User: A tryptophan sits on a helix at the binding site of this target, a ribosomal protein S18 acetylase RimI-like enzyme from Paracoccaceae.

Target: MNVVLRHGLEPAQRRQAARLYWRAFGGKLGRVIGPEPKALAYIERVIDPRHVIAVSDANGRVLGVIGFRTREGAFVAGTRADLVAVYGRFGAFWRRLALGTLAQDLPEGMVSIDGLAVAERARGLGLGAALMRALCEEAARQGYTGVRLDVVGENLRARALYDRLGFTVTSRVDRWLTAAIFGYRTVLAMERRW

Starting minibinder: SRSSLILYIFEAIFIIFIVENDDDDEDNDEKKRRVASLLVSLYRRFSRRHSRRLAELFRETVIDLYRAFVFMLDDKHPPFFIQ

Predicted starting complex, target first:
Amino acid sequence: MNVVLRHGLEPAQRRQAARLYWRAFGGKLGRVIGPEPKALAYIERVIDPRHVIAVSDANGRVLGVIGFRTREGAFVAGTRADLVAVYGRFGAFWRRLALGTLAQDLPEGMVSIDGLAVAERARGLGLGAALMRALCEEAARQGYTGVRLDVVGENLRARALYDRLGFTVTSRVDRWLTAAIFGYRTVLAMERRW
Amino acid sequence: SRSSLILYIFEAIFIIFIVENDDDDEDNDEKKRRVASLLVSLYRRFSRRHSRRLAELFRETVIDLYRAFVFMLDDKHPPFFIQ
Repeated sequence: MNVVLRHGLEPAQRRQAARLYWRAFGGKLGRVIGPEPKALAYIERVIDPRHVIAVSDANGRVLGVIGFRTREGAFVAGTRADLVAVYGRFGAFWRRLALGTLAQDLPEGMVSIDGLAVAERARGLGLGAALMRALCEEAARQGYTGVRLDVVGENLRARALYDRLGFTVTSRVDRWLTAAIFGYRTVLAMERRW
Repeated sequence: SRSSLILYIFEAIFIIFIVENDDDDEDNDEKKRRVASLLVSLYRRFSRRHSRRLAELFRETVIDLYRAFVFMLDDKHPPFFIQ
């Protein structure tokens, strides 16, 4: 299979990336940004192509994305106005509060991985690792000193991948309210510095 | 009891809702202080009526809600999503 890895998204790929992101994270985010039609509308509305690396087939179909966050922005990051537009004023209020429980500072010089998703039909081809390597290489070129992520402690497969790619655990986060809202219990912070 | 904890959590959320949507000329620092004061008062009422264990849980919840409120006052910061 011939694949193209590039920074950003073409306008025609925006909806595909939104669907891919939702399929990967809808189980975690569904309580807050669901139901599915509104979630897809919200994600497509707020995607920032400046904060994503995508892998596509020869026809431009998106096979995988790695979304990231810097101090300048993030892949899926909306404002109050974006949430009001999709969910109304009341719906936006409680969703902003819920999403706010996930907030944390990003240390200077770091890039955070906010979403790695590979299409089911493209799994087993090493695309996740390729996207991770591409992000680390680009972060290094841009003068960043490291990449970080948060992963559910029970996700042993993802942790093994990150370990192989040079990420190490730096802390454990146990917040009952966030866990109740999003359905997690234990979260591990991992990072790779250079 | 659990029912009481849930009611107090909704009251905390309501306090945040009222202050966040207040059309007064309060700046963000004033809003933060007002919410903090009201949430401390709410925690103290809860603590007087409930066990230490339940009061600790509510305190943790109030702290998390307050942090989320501070985040909400920033019009433009990205959400974090866990892998």

How do they meet?

Reply: That tryptophan, target Trp176, lies against binder Ile9, Leu57 and Thr61. The binder's first and third helices also cover target Phe93 and Leu97, while its tail reaches target Asp150 and Tyr162. Every structure and binding verdict here is computed, not measured.

User: What does Phe17Tyr + Phe71Ser + Gln83Trp do to the binder?

Reply: It is predicted to be harmless, but only improvements replace the parent sequence, the best design so far. Tyr17 keeps target Phe93, while Ser71 only grazes target Ala103. Trp83 gives up glutamine's hydrogen bonds, including those to target Leu116 and Tyr162. The contacts don't explain this tolerance.

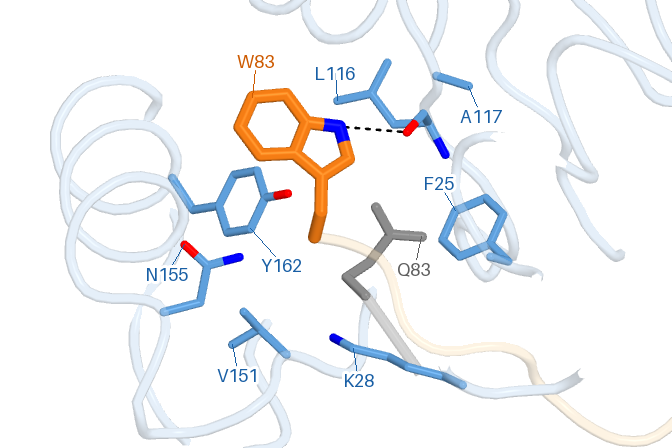
Gln83Trp, with the old side chain gray, the new one orange, and target residues including Phe25, Leu116 and Tyr162 blue. Only one of the repeated predictions is pictured each time, with dashes for its possible hydrogen bonds; some don't hold up in repeat predictions, and the text doesn't count them.

User: And Ile16Tyr + Ala68Ser + Phe71Leu?

Reply: Predicted binding is much weaker. Binder positions 13 and 16 lose target Phe93, and Leu71 hardly reaches target Ala103. Ser68 hydrogen-bonds to the target backbone but leaves Thr101, perhaps a poor trade on a hydrophobic surface.

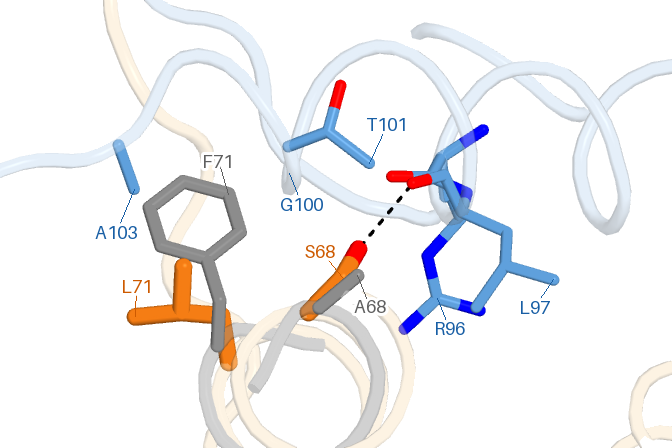
Ala68Ser + Phe71Leu beside target Arg96, Leu97, Thr101 and Ala103.

User: What about Glu60Gln + Leu65Met?

Reply: Affinity is expected to stay about level. Binder Glu60 only brushes target Trp176, so little is at stake there. Met65 loses target Leu97 but remains hydrophobic and keeps Leu177.

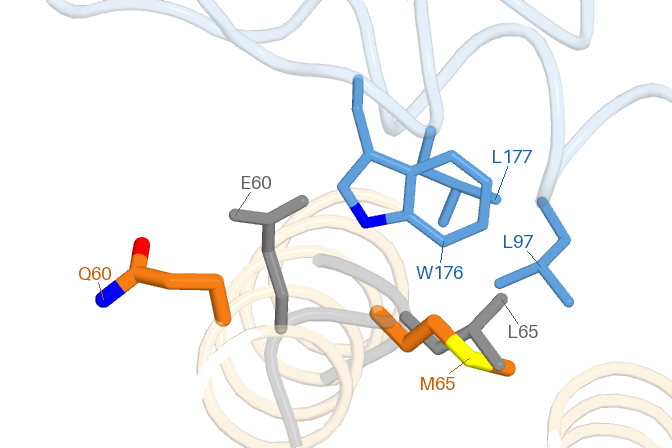
Glu60Gln + Leu65Met near target Leu97, Trp176 and Leu177.

User: How does Thr61Ala + Phe80Gln + Phe81Pro fare?

Reply: This step is predicted to boost binding and becomes the parent sequence. Ala61 stays against target Trp176 and Leu177 without threonine's hydrogen bond, and binder Leu5 joins in against Trp176. Gln80 keeps target Arg69. Pro81 retains target Tyr21 and exchanges several aliphatic neighbours for Phe25 and Asp114. Proline may help by stiffening the tail, though its effect isn't isolated.

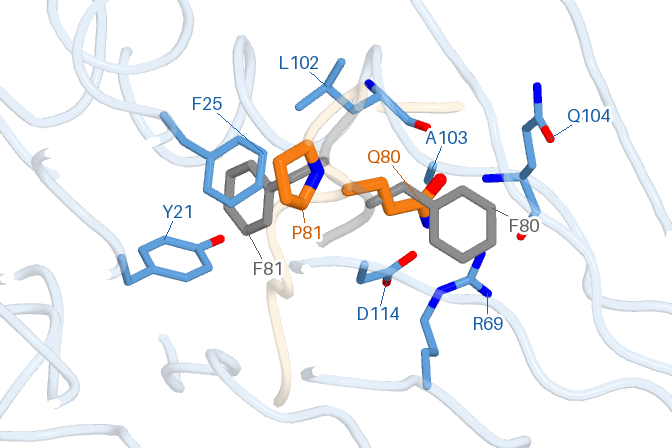
Phe80Gln + Phe81Pro among target Tyr21, Phe25, Arg69 and Asp114.

User: What follows from Ile13Gln + Phe17Met + Pro81Tyr?

Reply: The design is far less likely to bind, by the model. Gln13 loses target Phe93, and Met17 loses target Phe90. Tyr81 recovers the original phenylalanine's contacts, so thinner helix packing or a looser tail may be responsible.

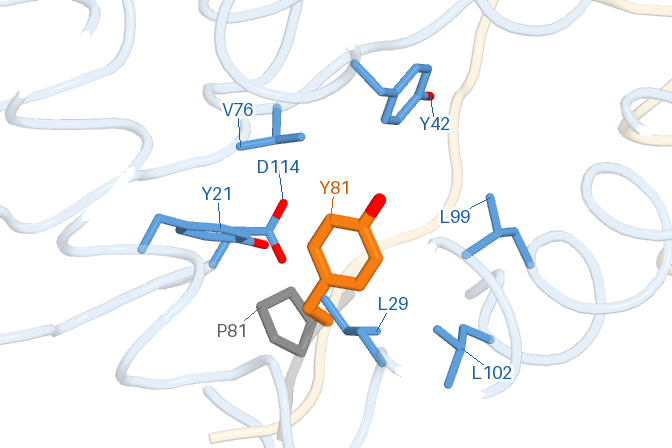
Pro81Tyr with target Tyr21, Leu29, Val76 and Leu99.

User: And Ala61Gly + Ala68Tyr?

Reply: The pair is expected to reduce affinity sharply. Gly61 nearly loses target Trp176 and Leu177, and glycine tends to destabilize helices. Tyr68 adds a hydrogen bond to target Thr178, but its bulk may shift the helices, as binder Ile16 loses target Leu97.

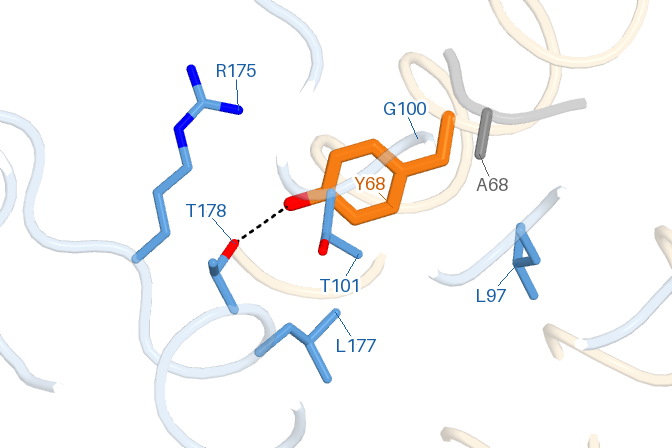
Ala68Tyr beside target Leu97, Gly100, Thr101 and Thr178.

User: What does Phe17Ile + Glu60Ile do?

Reply: It is predicted to be very harmful. Ile17 keeps target Phe93 but loses Phe90, while Ile60 meets target Trp176 as glutamate does. Binder Asp64 even gains a salt bridge to target Arg175, so the contacts explain little of the drop.

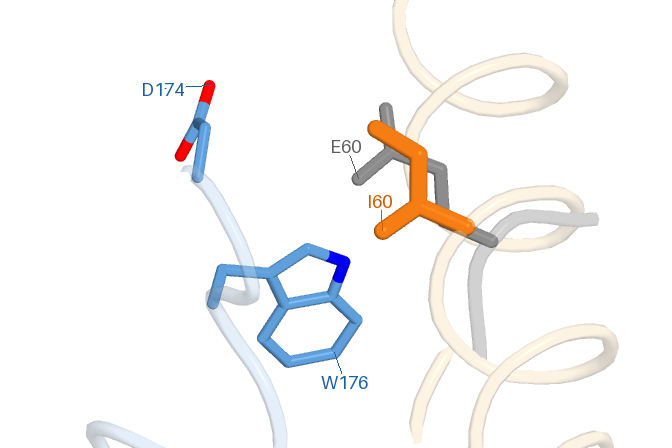
Glu60Ile near target Asp174 and Trp176.

User: How about Arg67Gly + Met72Trp?

Reply: Predicted binding is essentially unchanged. Gly67 removes a positive charge near target Arg175, and the larger Trp72 reaches target Thr79, Arg80 and Leu83. It also abandons methionine's contacts with target Phe93 and Leu97, so gains and losses may cancel.

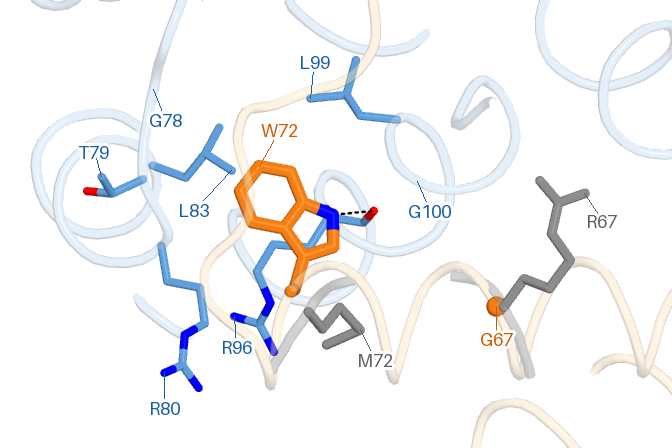
Arg67Gly + Met72Trp with target Thr79, Arg80, Leu83 and Arg96.

User: And Ala68Asn + Ile82Phe + Gln83Lys?

Reply: This step is predicted to diminish binding greatly. Asn68, like serine, bonds to the target backbone and loses Thr101. Phe82 loses target Val151 and a backbone hydrogen bond to Lys28, while Lys83 keeps only target Phe25. Since Trp83 sheds the same hydrogen bonds without an overall penalty, their loss may not be the cause.

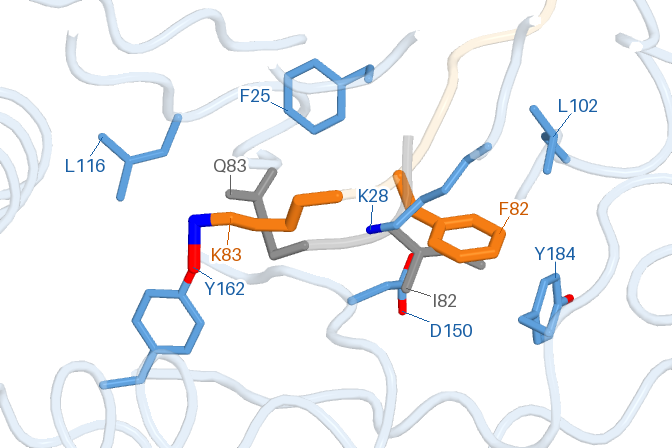
Ile82Phe + Gln83Lys among target Phe25, Lys28, Asp150 and Tyr162.

User: What comes of Ile13Leu + Gln80Asp + Pro81Glu?

Reply: Much weaker binding is predicted. Leu13 only skims target Phe93 and Leu97. Asp80 forms salt bridges with target Arg69 and Arg148 but sits near Asp114 and Asp150, which may repel it. Glu81 keeps target Tyr21 and Phe25, yet adds more negative charge and removes proline's rigidity.

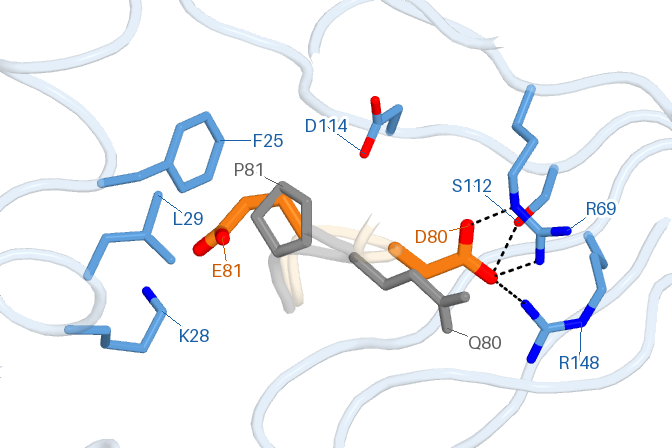
Gln80Asp + Pro81Glu near target Phe25, Arg69, Asp114 and Arg148.

User: What about Ile16Leu + Asp64Pro + Leu65Tyr?

Reply: These substitutions are expected to reduce affinity severely. Leu16 slips away from target Phe93 and Leu97, Tyr65 loses target Leu177, and binder Leu5 and Ile9 leave target Trp176. Proline within the third helix plausibly distorts this face.

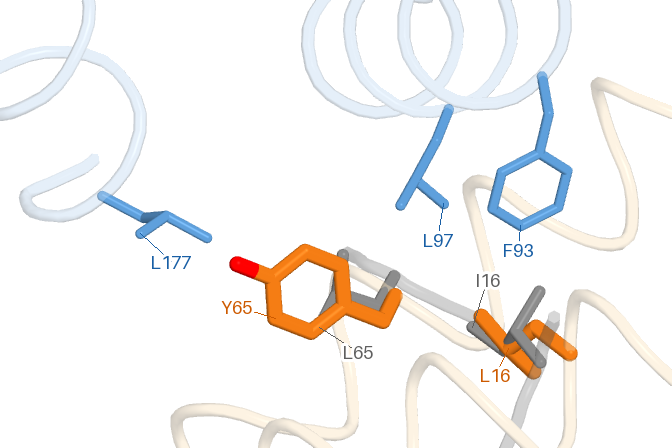
Ile16Leu + Leu65Tyr beside target Phe93, Leu97 and Leu177.

User: And Glu20Gln + Leu65Lys?

Reply: By the model, this variant is far less likely to bind. It cannot be placed reliably, so its contacts are unknown. Gln20 lacks the charge for glutamate's salt bridge to target Arg96, and Lys65 would bring a charge to target Leu97 and Leu177. Either could be costly.

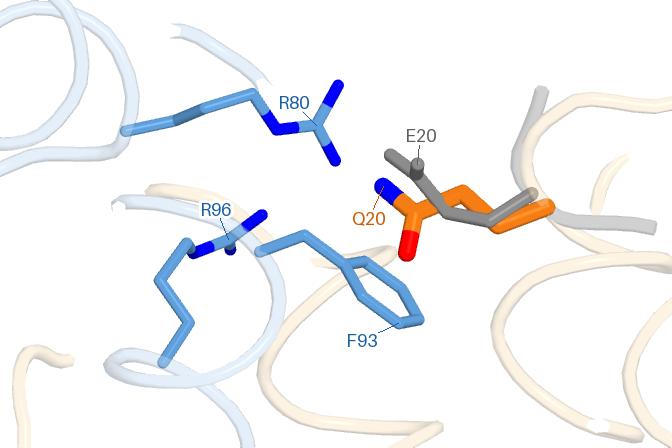
Glu20Gln with target Arg80, Phe93 and Arg96.

User: How does Leu73Val + Ile82Pro fare?

Reply: It is expected to enhance affinity, and both substitutions enter the parent sequence. Neither residue at binder position 73 makes lasting target contact. Pro82 keeps isoleucine's partners, including target Lys28, Val151 and Tyr184, and adds Val152. Another proline may preshape the tail, although Val73 could contribute indirectly.

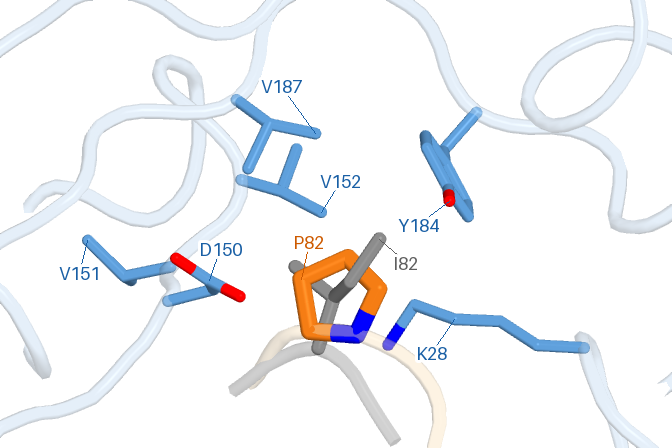
Ile82Pro among target Lys28, Val151, Val152 and Tyr184.

User: What does Glu60Gln + Lys76Leu do?

Reply: The step is predicted to be harmless, and the parent sequence stays. Gln60 still rests against target Trp176, and Leu76, like lysine, only grazes target Gly78. Neither charge appears essential.

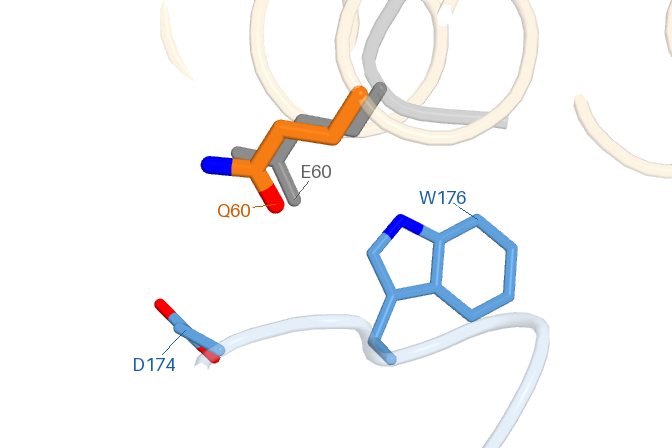
Glu60Gln beside target Asp174 and Trp176.

User: And Leu65Phe + Phe71Ile + Lys76Arg?

Reply: Predicted binding is stronger, so this becomes the parent sequence. Phe65 keeps target Leu97 and Leu177 and adds Thr101, although binder Ala61 loses target Trp176 and Leu177. Ile71 retains target Ala103, and Arg76 remains peripheral. The nonpolar ring may fill the space better, but it cannot take sole credit.

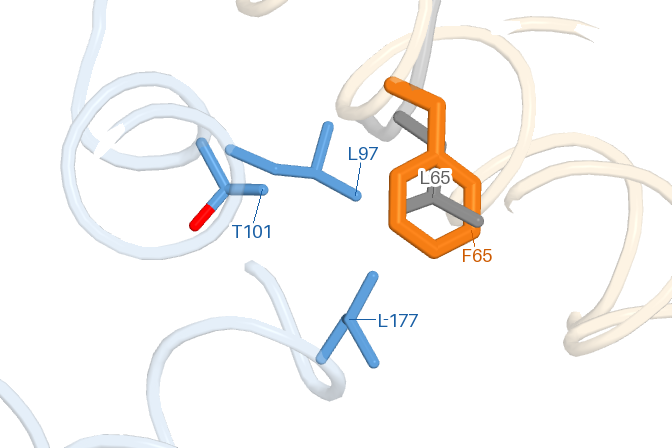
Leu65Phe with target Leu97, Thr101 and Leu177.

User: What about Leu5Glu + Asp75Tyr?

Reply: That pair is predicted to be highly harmful. Glu5 gives up leucine's hydrophobic contact with target Trp176. Tyr75 loses target Thr79 and the hydrogen bond to Arg80's backbone, for which a short carboxylate seems better suited.

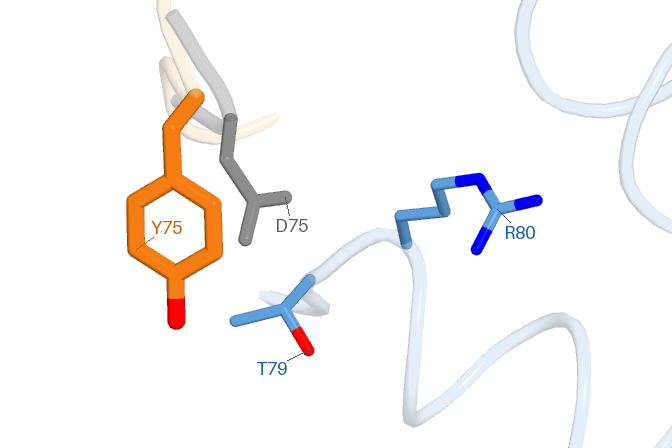
Asp75Tyr near target Thr79 and Arg80.

User: And Phe17Trp + Arg67Met + Pro79Phe?

Reply: The step is predicted to diminish binding. Trp17 adds target Phe90, and Met67 removes the like charge near target Arg175. Phe79, however, trades target Gly100, Leu102 and Ala103 for a patch around Tyr21 and Val76, while binder Asp64 and Phe65 lose target Thr101. Rearranging the tail may cost more than it gains.

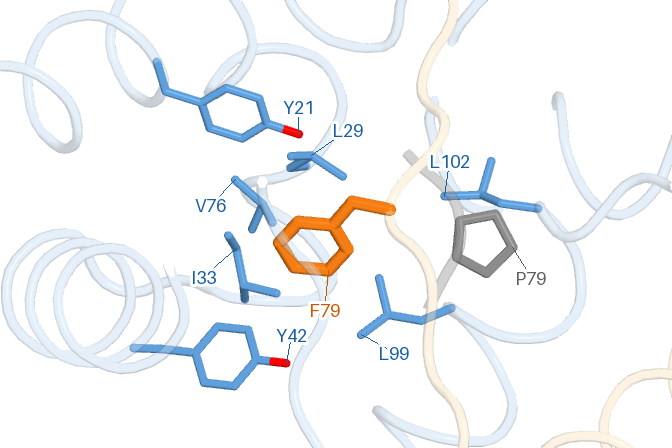
Pro79Phe among target Tyr21, Ile33, Tyr42 and Val76.

User: Which design is best overall?

Reply: The one carrying Thr61Ala + Leu65Phe + Phe71Ile + Leu73Val + Lys76Arg + Phe80Gln + Phe81Pro + Ile82Pro. Its predicted binding is much stronger than the starting design's, and its interface is confidently modelled.

Final sequence: SRSSLILYIFEAIFIIFIVENDDDDEDNDEKKRRVASLLVSLYRRFSRRHSRRLAELFREAVIDFYRAFVIMVDDRHPPQPPQ

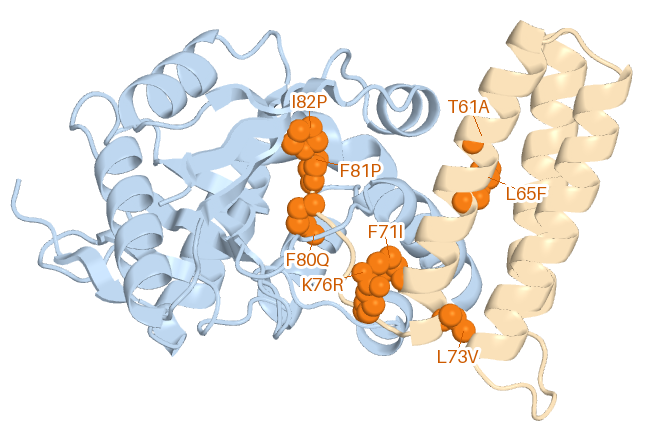
The final complex, with the target pale blue, the binder pale orange and the substituted side chains as orange spheres.

User: What does this target want from a binder?

Reply: The predictions favor a hydrophobic helical face and a proline-rich tail, though grouped substitutions make each preference an inference. Binder Leu5, Ile9 and Leu57 cover target Trp176, while binder Ile13, Ile16, Phe17 and Met72 cover the target's Phe93 and Leu97 patch. Binder position 65 suits a large nonpolar side chain, and 68 a small alanine. Acidic binder residues Glu20 and Asp75 engage target Arg96 and Arg80.

In the tail, the predictions favor prolines at 79, 81 and 82. Binder positions 67, 71, 72, 76 and 83 tolerate some change. Steps that put charge at 5 or 65, replace Ile13, Ile16 or Ala68, add acids at 80 and 81, or introduce Gly61 or Pro64 all have much weaker predicted binding.